Biochemist: The target is an endonuclease domain-containing protein from Pseudomonadota, possibly just one domain of it.

Target sequence: MAAPRRARAKRMRREPTEAEKLFWWEIRDRRLEGHKFKRQYLVAGYIADFVCLERKLIIELDGGQHSETTEYDAKRSADLQVHGFRVLRIWNAEIFKNMEGVIDAVLAELGSSSPSPSP

Starting minibinder: QLSPAEEEAREQRGIEEAKRRLGKNPSPKSIARVYNFFLAQGFTEKQAERIVVKALEEIEAEAAAAQ

Computed backbone of the complex, before any changes:
């Protein structure tokens, strides 16, 4: 196994989507104002696409395909919020069409987030 | 009806075209332009996403191999 920190990471269950690869390219290695993100990270029983643990921000990429899982998505967001996380959902098309706007939105969430969610 | 080999060839031609359009220094704006180009050509969103990302990966790999 790799270094101890990587040995503790939850193994990814699937290959990353193309949008996930492109977004990771932009934010990996503290490229986004020094913030550290993890990808495919287990939080409160859910695998988050991306998470900044320090700021309790989860970023979810959405391909626009919805099944009857709209109720699941609402429950998932509520459960994560109970654990103090904000969830920012971003359309895959925005990743490709408007990465600059995506980054602006993420930075706004990071700058306005507190370690404790407001009731 | 496209066979698996025909689908692969079409996507590979797309990747080569994307690399030409992106050049050696892709930017968020050029990436968006190329992505929209493939949508306009009738590729699905998922196909355009794959084409763009694979082109970027190859550009990066070729740049690393040249150094």
């Amino acid at each position: 196994m790799a270094a101890p920190r990587r040995a503790r990471a939850k193994r990814m269950r699937r290959e990353p989507t193309e949008a996930e690869k492109l977004f990771w390219w932009e934010i990996r290695d503290r490229r986004l104002e020094g913030h550290k993100f993890k990808r495919q990270y287990l939080v409160a029983g859910y695998i988050a696409d991306f998470v900044c643990l320090e700021r309790k921000l989860i970023i979810e990429l959405d391909g626009g395909q919805h099944s009857e899982t709209t109720e699941y998505d609402a429950k998932r967001s509520a459960d994560l919020q109970v654990h103090g996380f904000r969830v920012l959902r971003i359309w895959n098309a925005e990743i490709f069409k408007n990465m600059e706007g995506v980054i602006d939105a993420v930075l706004a969430e990071l700058g306005s987030s507190s370690p404790s969610p407001s009731p | 009806q496209l066979s698996p080999a025909e689908e692969e060839a079409r996507e590979q031609r797309g990747i080569e075209e994307a690399k030409r359009r992106l050049g050696k220094n892709p930017s968020p704006k050029s990436i968006a332009r190329v992505y929209n180009f493939f949508l306009a050509q009738g590729f699905t969103e998922k196909q355009a996403e794959r084409i763009v990302v694979k082109a970027l990966e190859e550009i990066e790999a070729e740049a690393a191999a040249a150094q």

Structural biologist: No binder here has been made or tested; structures and binding effects alike are predictions.

Biochemist: Would K29R with E49Q disrupt binding?

Structural biologist: Yes, predicted binding is weaker than for the starting design, our reference. In binder helix 2, K29 only grazes the target's E100, whereas arginine forms a salt bridge with it. In helix 3, E49 lies against the target's E18 and F96, but glutamine keeps only F96. That loss may outweigh the new bridge, though the effects can't be separated.

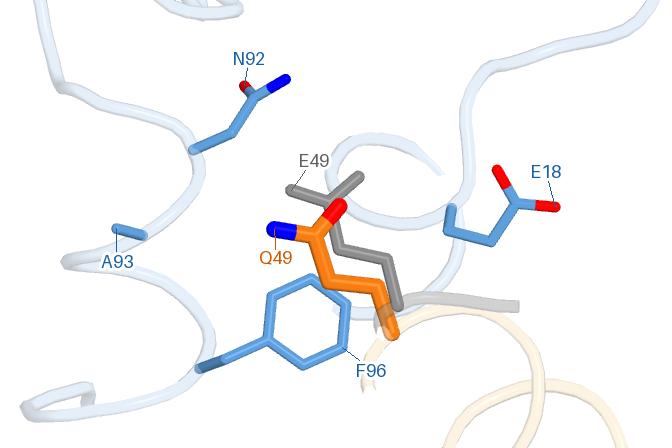
E49Q beside target E18, N92, A93 and F96, with the old side chain gray, the new one orange and target residues blue. Only one of the repeated predictions is pictured each time, with dashes for its possible hydrogen bonds; some don't hold up in repeat predictions, and the text doesn't count them.

Biochemist: Does the A32S, E49I variant bind more tightly than the reference?

Structural biologist: No, predicted binding is far weaker. Binder A32, in helix 2, rests against the target's K97. Serine makes that spot polar, while isoleucine removes the charge at 49. The variant has no reliable placement on the target, so neither mutation can be singled out.

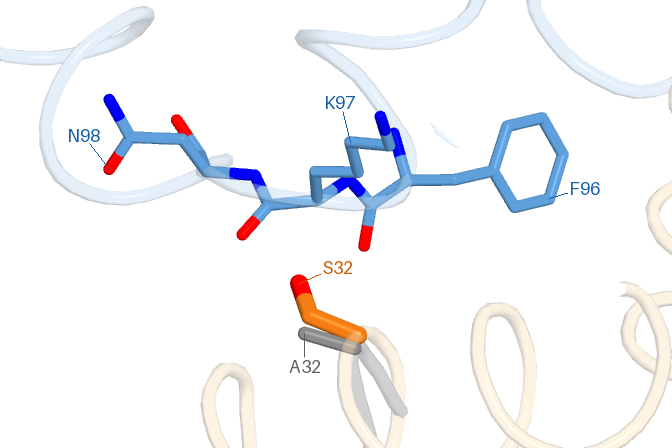
A32S overlaid on the reference pose, near target F96, K97 and N98.

Biochemist: Is E49V with V53A neutral?

Structural biologist: No, it's predicted to be very detrimental, and the binding mode becomes uncertain. Binder V53, in helix 3, nestles among target E18, K21 and F96. Alanine may leave a gap there just as neighboring position 49 also shrinks.

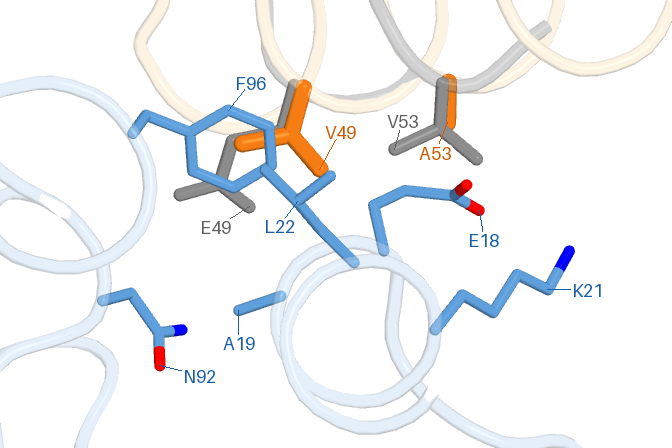
V53A and E49V overlaid on the reference pose, near target E18, K21, L22 and F96.

Biochemist: Which binds more tightly, Y35L or the reference?

Structural biologist: The reference, by a wide predicted margin. Binder Y35, in helix 2, leans on target F96 and K97, and with leucine no dependable complex emerges. Leucine is still hydrophobic, so I infer that tyrosine's reach or flat ring matters.

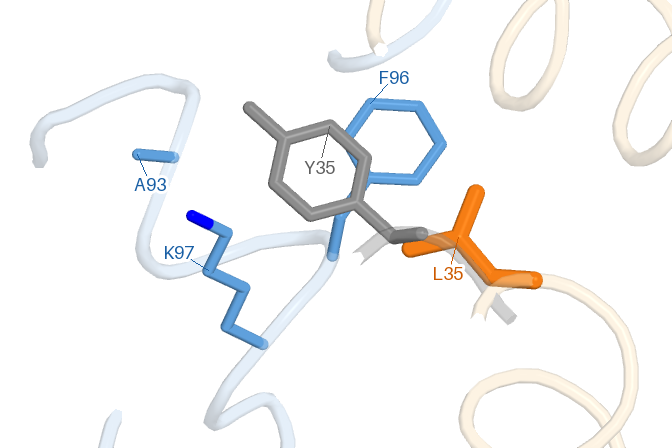
Y35L beside target A93, F96 and K97.

Biochemist: What does E49Y with E60L do to binding?

Structural biologist: It sharply weakens predicted binding, leaving the docking unresolved. Binder E60, farther along helix 3, touches target W25 and forms a salt bridge with target R28. Leucine cannot make that bridge, and tyrosine may crowd position 49. Either could be responsible.

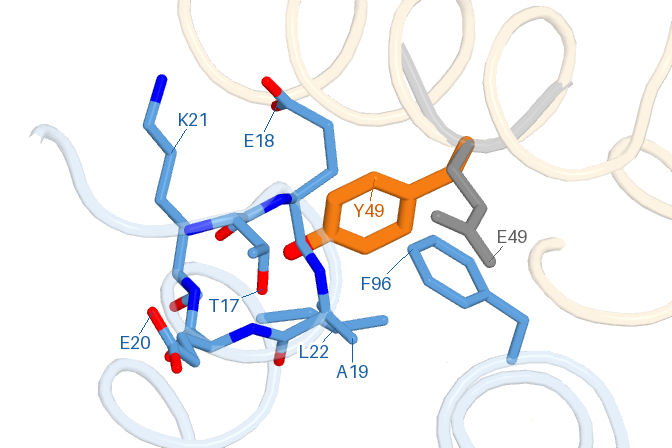
E49Y overlaid on the reference pose, near target E18, K21, L22 and F96.

Biochemist: Would E49M with V53K disrupt binding?

Structural biologist: Yes, severely, in the prediction, with no trustworthy arrangement to inspect. Both original residues contact target E18 and F96. Losing the acid at 49 may hurt, as may putting a long, positive side chain at 53 beside target K21.

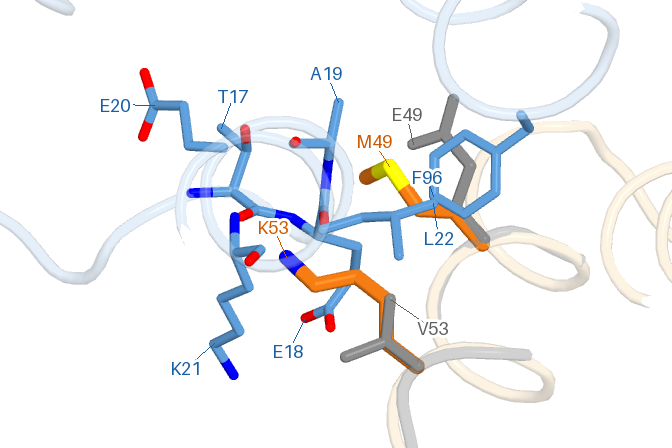
V53K and E49M overlaid on the reference pose, near target E18, K21, L22 and F96.

Biochemist: Does the E49Y, L56V variant bind more tightly than the reference?

Structural biologist: No, it's expected to bind far more weakly. Binder L56, in helix 3, sits against target W25; the variant's contacts are uncertain. Both trials containing E49Y fare badly, so this says little about valine itself.

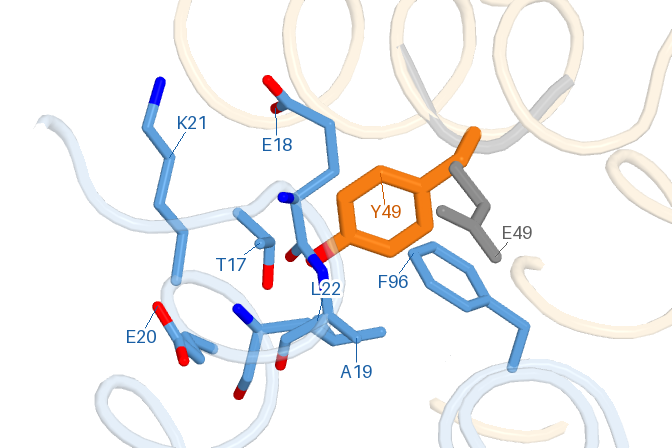
E49Y from this pair overlaid on the reference pose, near target E18, K21, L22 and F96.

Biochemist: Is I31Q with V53M neutral?

Structural biologist: No, the modelled loss is large, and the binder finds no convincing position. Binder I31, in helix 2, makes a hydrophobic contact with target L22. Glutamine's polar amide may suit that poorly, and methionine may be too long for valine's niche.

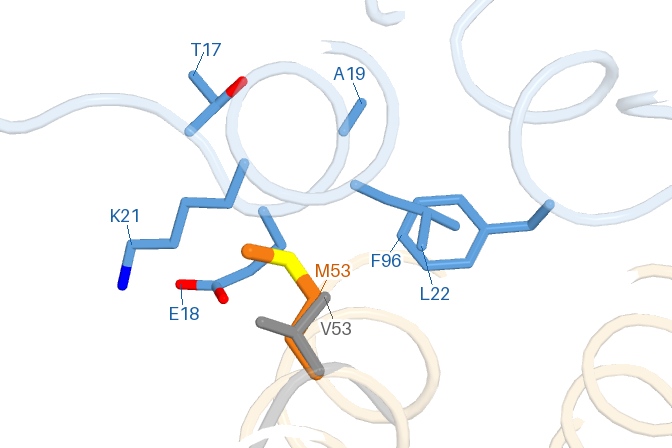
V53M overlaid on the reference pose, near target E18, K21, L22 and F96.

Biochemist: Which binds more tightly, E60D or the reference?

Structural biologist: Neither; they look equivalent in the prediction. Aspartate keeps the contact with target W25 and the salt bridge to target R28, and adds a hydrogen bond to W25. Binder P26 also meets W25, while binder V52 leaves target F96. Either acid seems to serve, and the reference keeps glutamate.

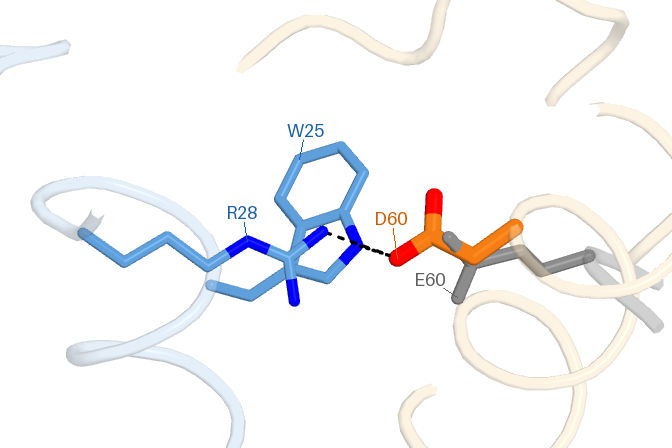
E60D beside target W25 and R28.

Biochemist: What does E57A do to binding?

Structural biologist: It greatly weakens predicted binding, and no clear bound structure emerges. Binder E57, in helix 3, forms a salt bridge with target K21 and lies along target W25. Alanine has neither charge nor reach, so it may leave that surface uncovered.

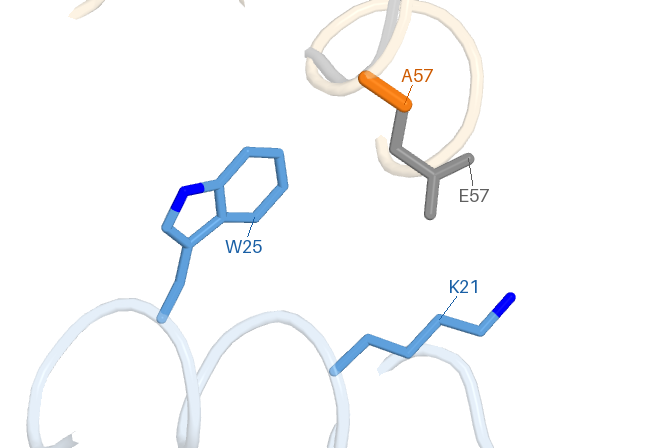
E57A overlaid on the reference pose, near target K21 and W25.

Biochemist: Would L56K with E57Y disrupt binding?

Structural biologist: No, it enhances predicted binding, and the pair becomes the reference. Lysine keeps leucine's contact with target W25 and adds target L22, presumably through its hydrocarbon stem. Tyrosine gives up the bridge to target K21 and holds no consistent contact here. Binder V52 also leaves target F96, and binder E60 loses its bridge to target R28. The contacts don't readily explain the gain, but the K21 bridge is evidently dispensable.

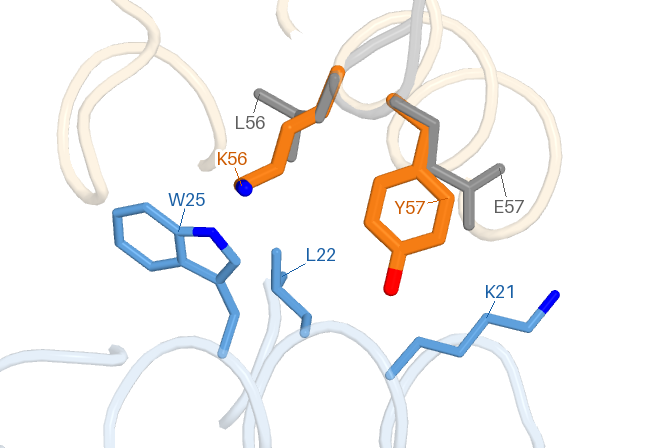
L56K and E57Y beside target K21, L22 and W25.

Biochemist: Does the N36E, E49L variant bind more tightly than this reference?

Structural biologist: No, computed binding is much weaker, with no settled orientation. Binder N36, in helix 2, only brushes target K97. Glutamate might pair with that lysine, but any benefit is hidden in a variant that also replaces E49 against target E18 and F96.

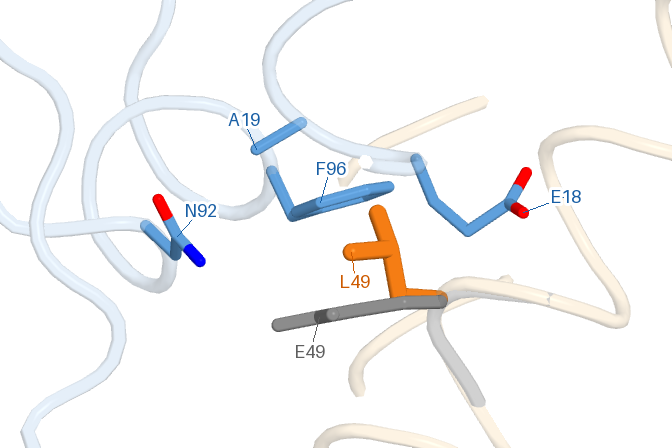
E49L overlaid on the reference pose, near target E18, A19, N92 and F96.

Biochemist: Is Y35N neutral?

Structural biologist: No, it's predicted to be very harmful, and the complex is poorly defined. Asparagine is small and polar, unlikely to cover target F96 and K97 as tyrosine does. Together with the leucine result, this suggests that position 35 needs a large aromatic side chain.

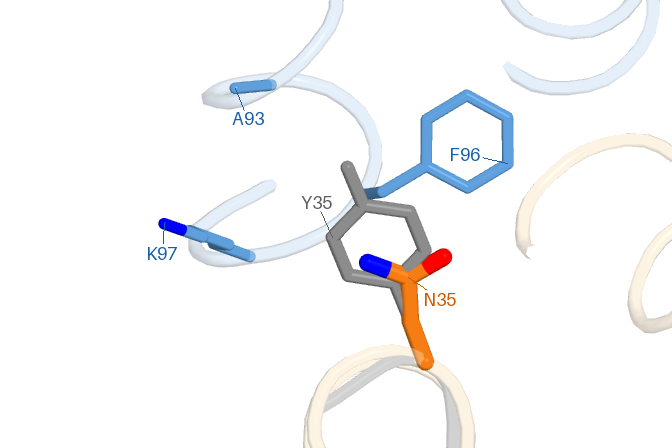
Y35N overlaid on the reference pose, near target A93, F96 and K97.

Biochemist: Which binds more tightly, P28R or the reference?

Structural biologist: The P28R variant is predicted to, and it becomes the reference. In binder helix 2, proline now touches only target M99. Arginine stretches across target E26, M99, E100 and I103, forming a salt bridge with E26, while binder E60 gains contact with target W25. A long stem with a positive tip plausibly suits this mixed hydrophobic and acidic patch.

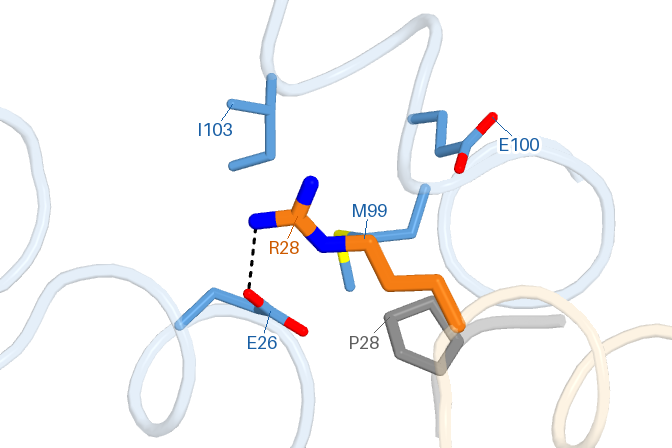
P28R beside target E26, M99, E100 and I103.

Biochemist: What does Y57R do to binding?

Structural biologist: Nothing notable; predicted binding holds steady. In the current reference, binder Y57 lies against target K21 and W25 and hydrogen-bonds to K21's backbone. Arginine loses those contacts and brings a positive charge near K21, so the contacts don't explain the tie. Tyrosine stays.

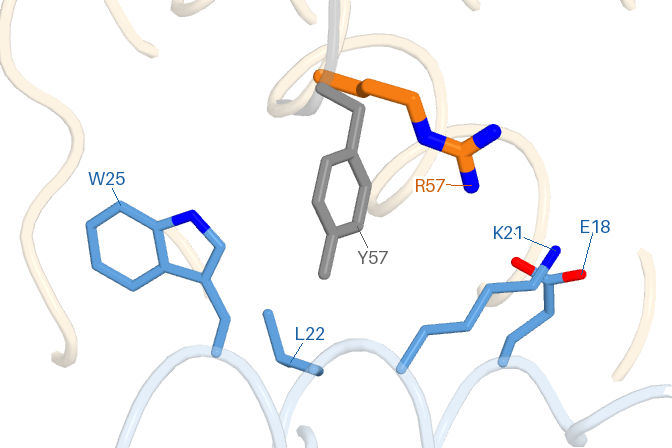
Y57R beside target E18, K21, L22 and W25.

Biochemist: Would E49D disrupt binding?

Structural biologist: Yes, predicted binding falls steeply, and the binder's placement becomes unreliable. This mutation isolates position 49 and preserves its charge, so charge alone is insufficient. Glutamate's extra methylene probably helps it fit against target E18 and F96.

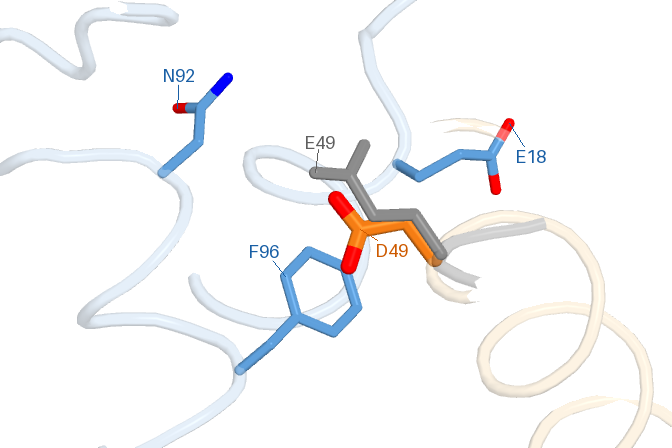
E49D overlaid on the reference pose, near target E18, N92 and F96.

Biochemist: Does the K56V variant bind more tightly than the reference?

Structural biologist: Yes, it's predicted to bind more tightly, and it's carried forward. Valine keeps lysine's contacts with target L22 and W25. Binder I31 now reaches W25 too, and binder E60 trades its packing against W25 for salt bridges with target R28 and R31. A compact, uncharged side chain may let those neighbors settle closer. It also points toward E49Y as the problem in the earlier pair with L56V, although the background differs.

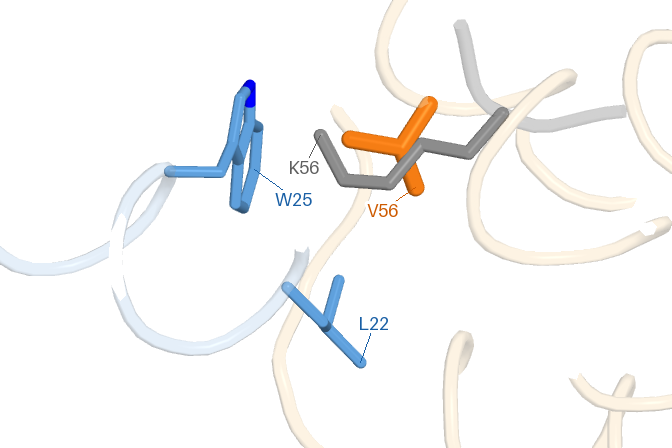
K56V beside target L22 and W25.

Biochemist: Which design is best overall?

Structural biologist: That last one, carrying P28R, L56V and E57Y relative to the start. Its predicted binding is far better than the starting design's, and its interface is modelled with confidence.

Final sequence: QLSPAEEEAREQRGIEEAKRRLGKNPSRKSIARVYNFFLAQGFTEKQAERIVVKAVYEIEAEAAAAQ

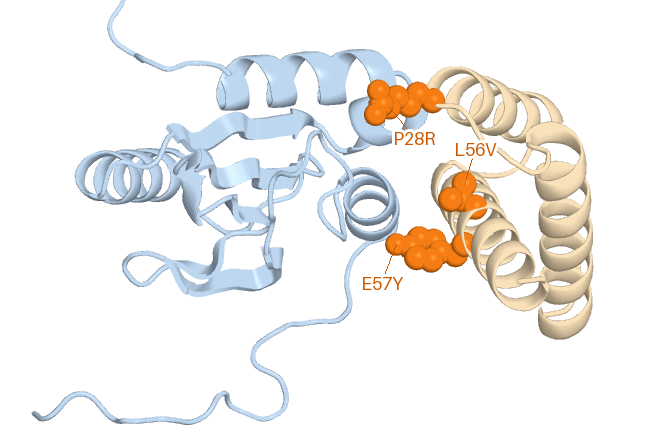
The final complex, with the target pale blue, the binder pale orange and side chains that differ from the start as orange spheres.

Biochemist: What does this target want from a binder?

Structural biologist: The predictions favor covering two hydrophobic areas, with charge pairs alongside. Around target F96, they favor tyrosine at binder position 35 and glutamate at 49, supported by small A32 and compact V53. Around target L22 and W25, they favor hydrophobic I31 and V56. Binder 57 accommodates tyrosine or arginine, while 60 suits an acid facing the target's R28 and R31. At binder 28, they favor arginine reaching target E26.

They argue against shrinking Y35, putting alanine at 57, or replacing E49, even with aspartate. Mutations at binder 31, 32 and 53 fare badly too, but only appear in pairs, so those preferences are less certain.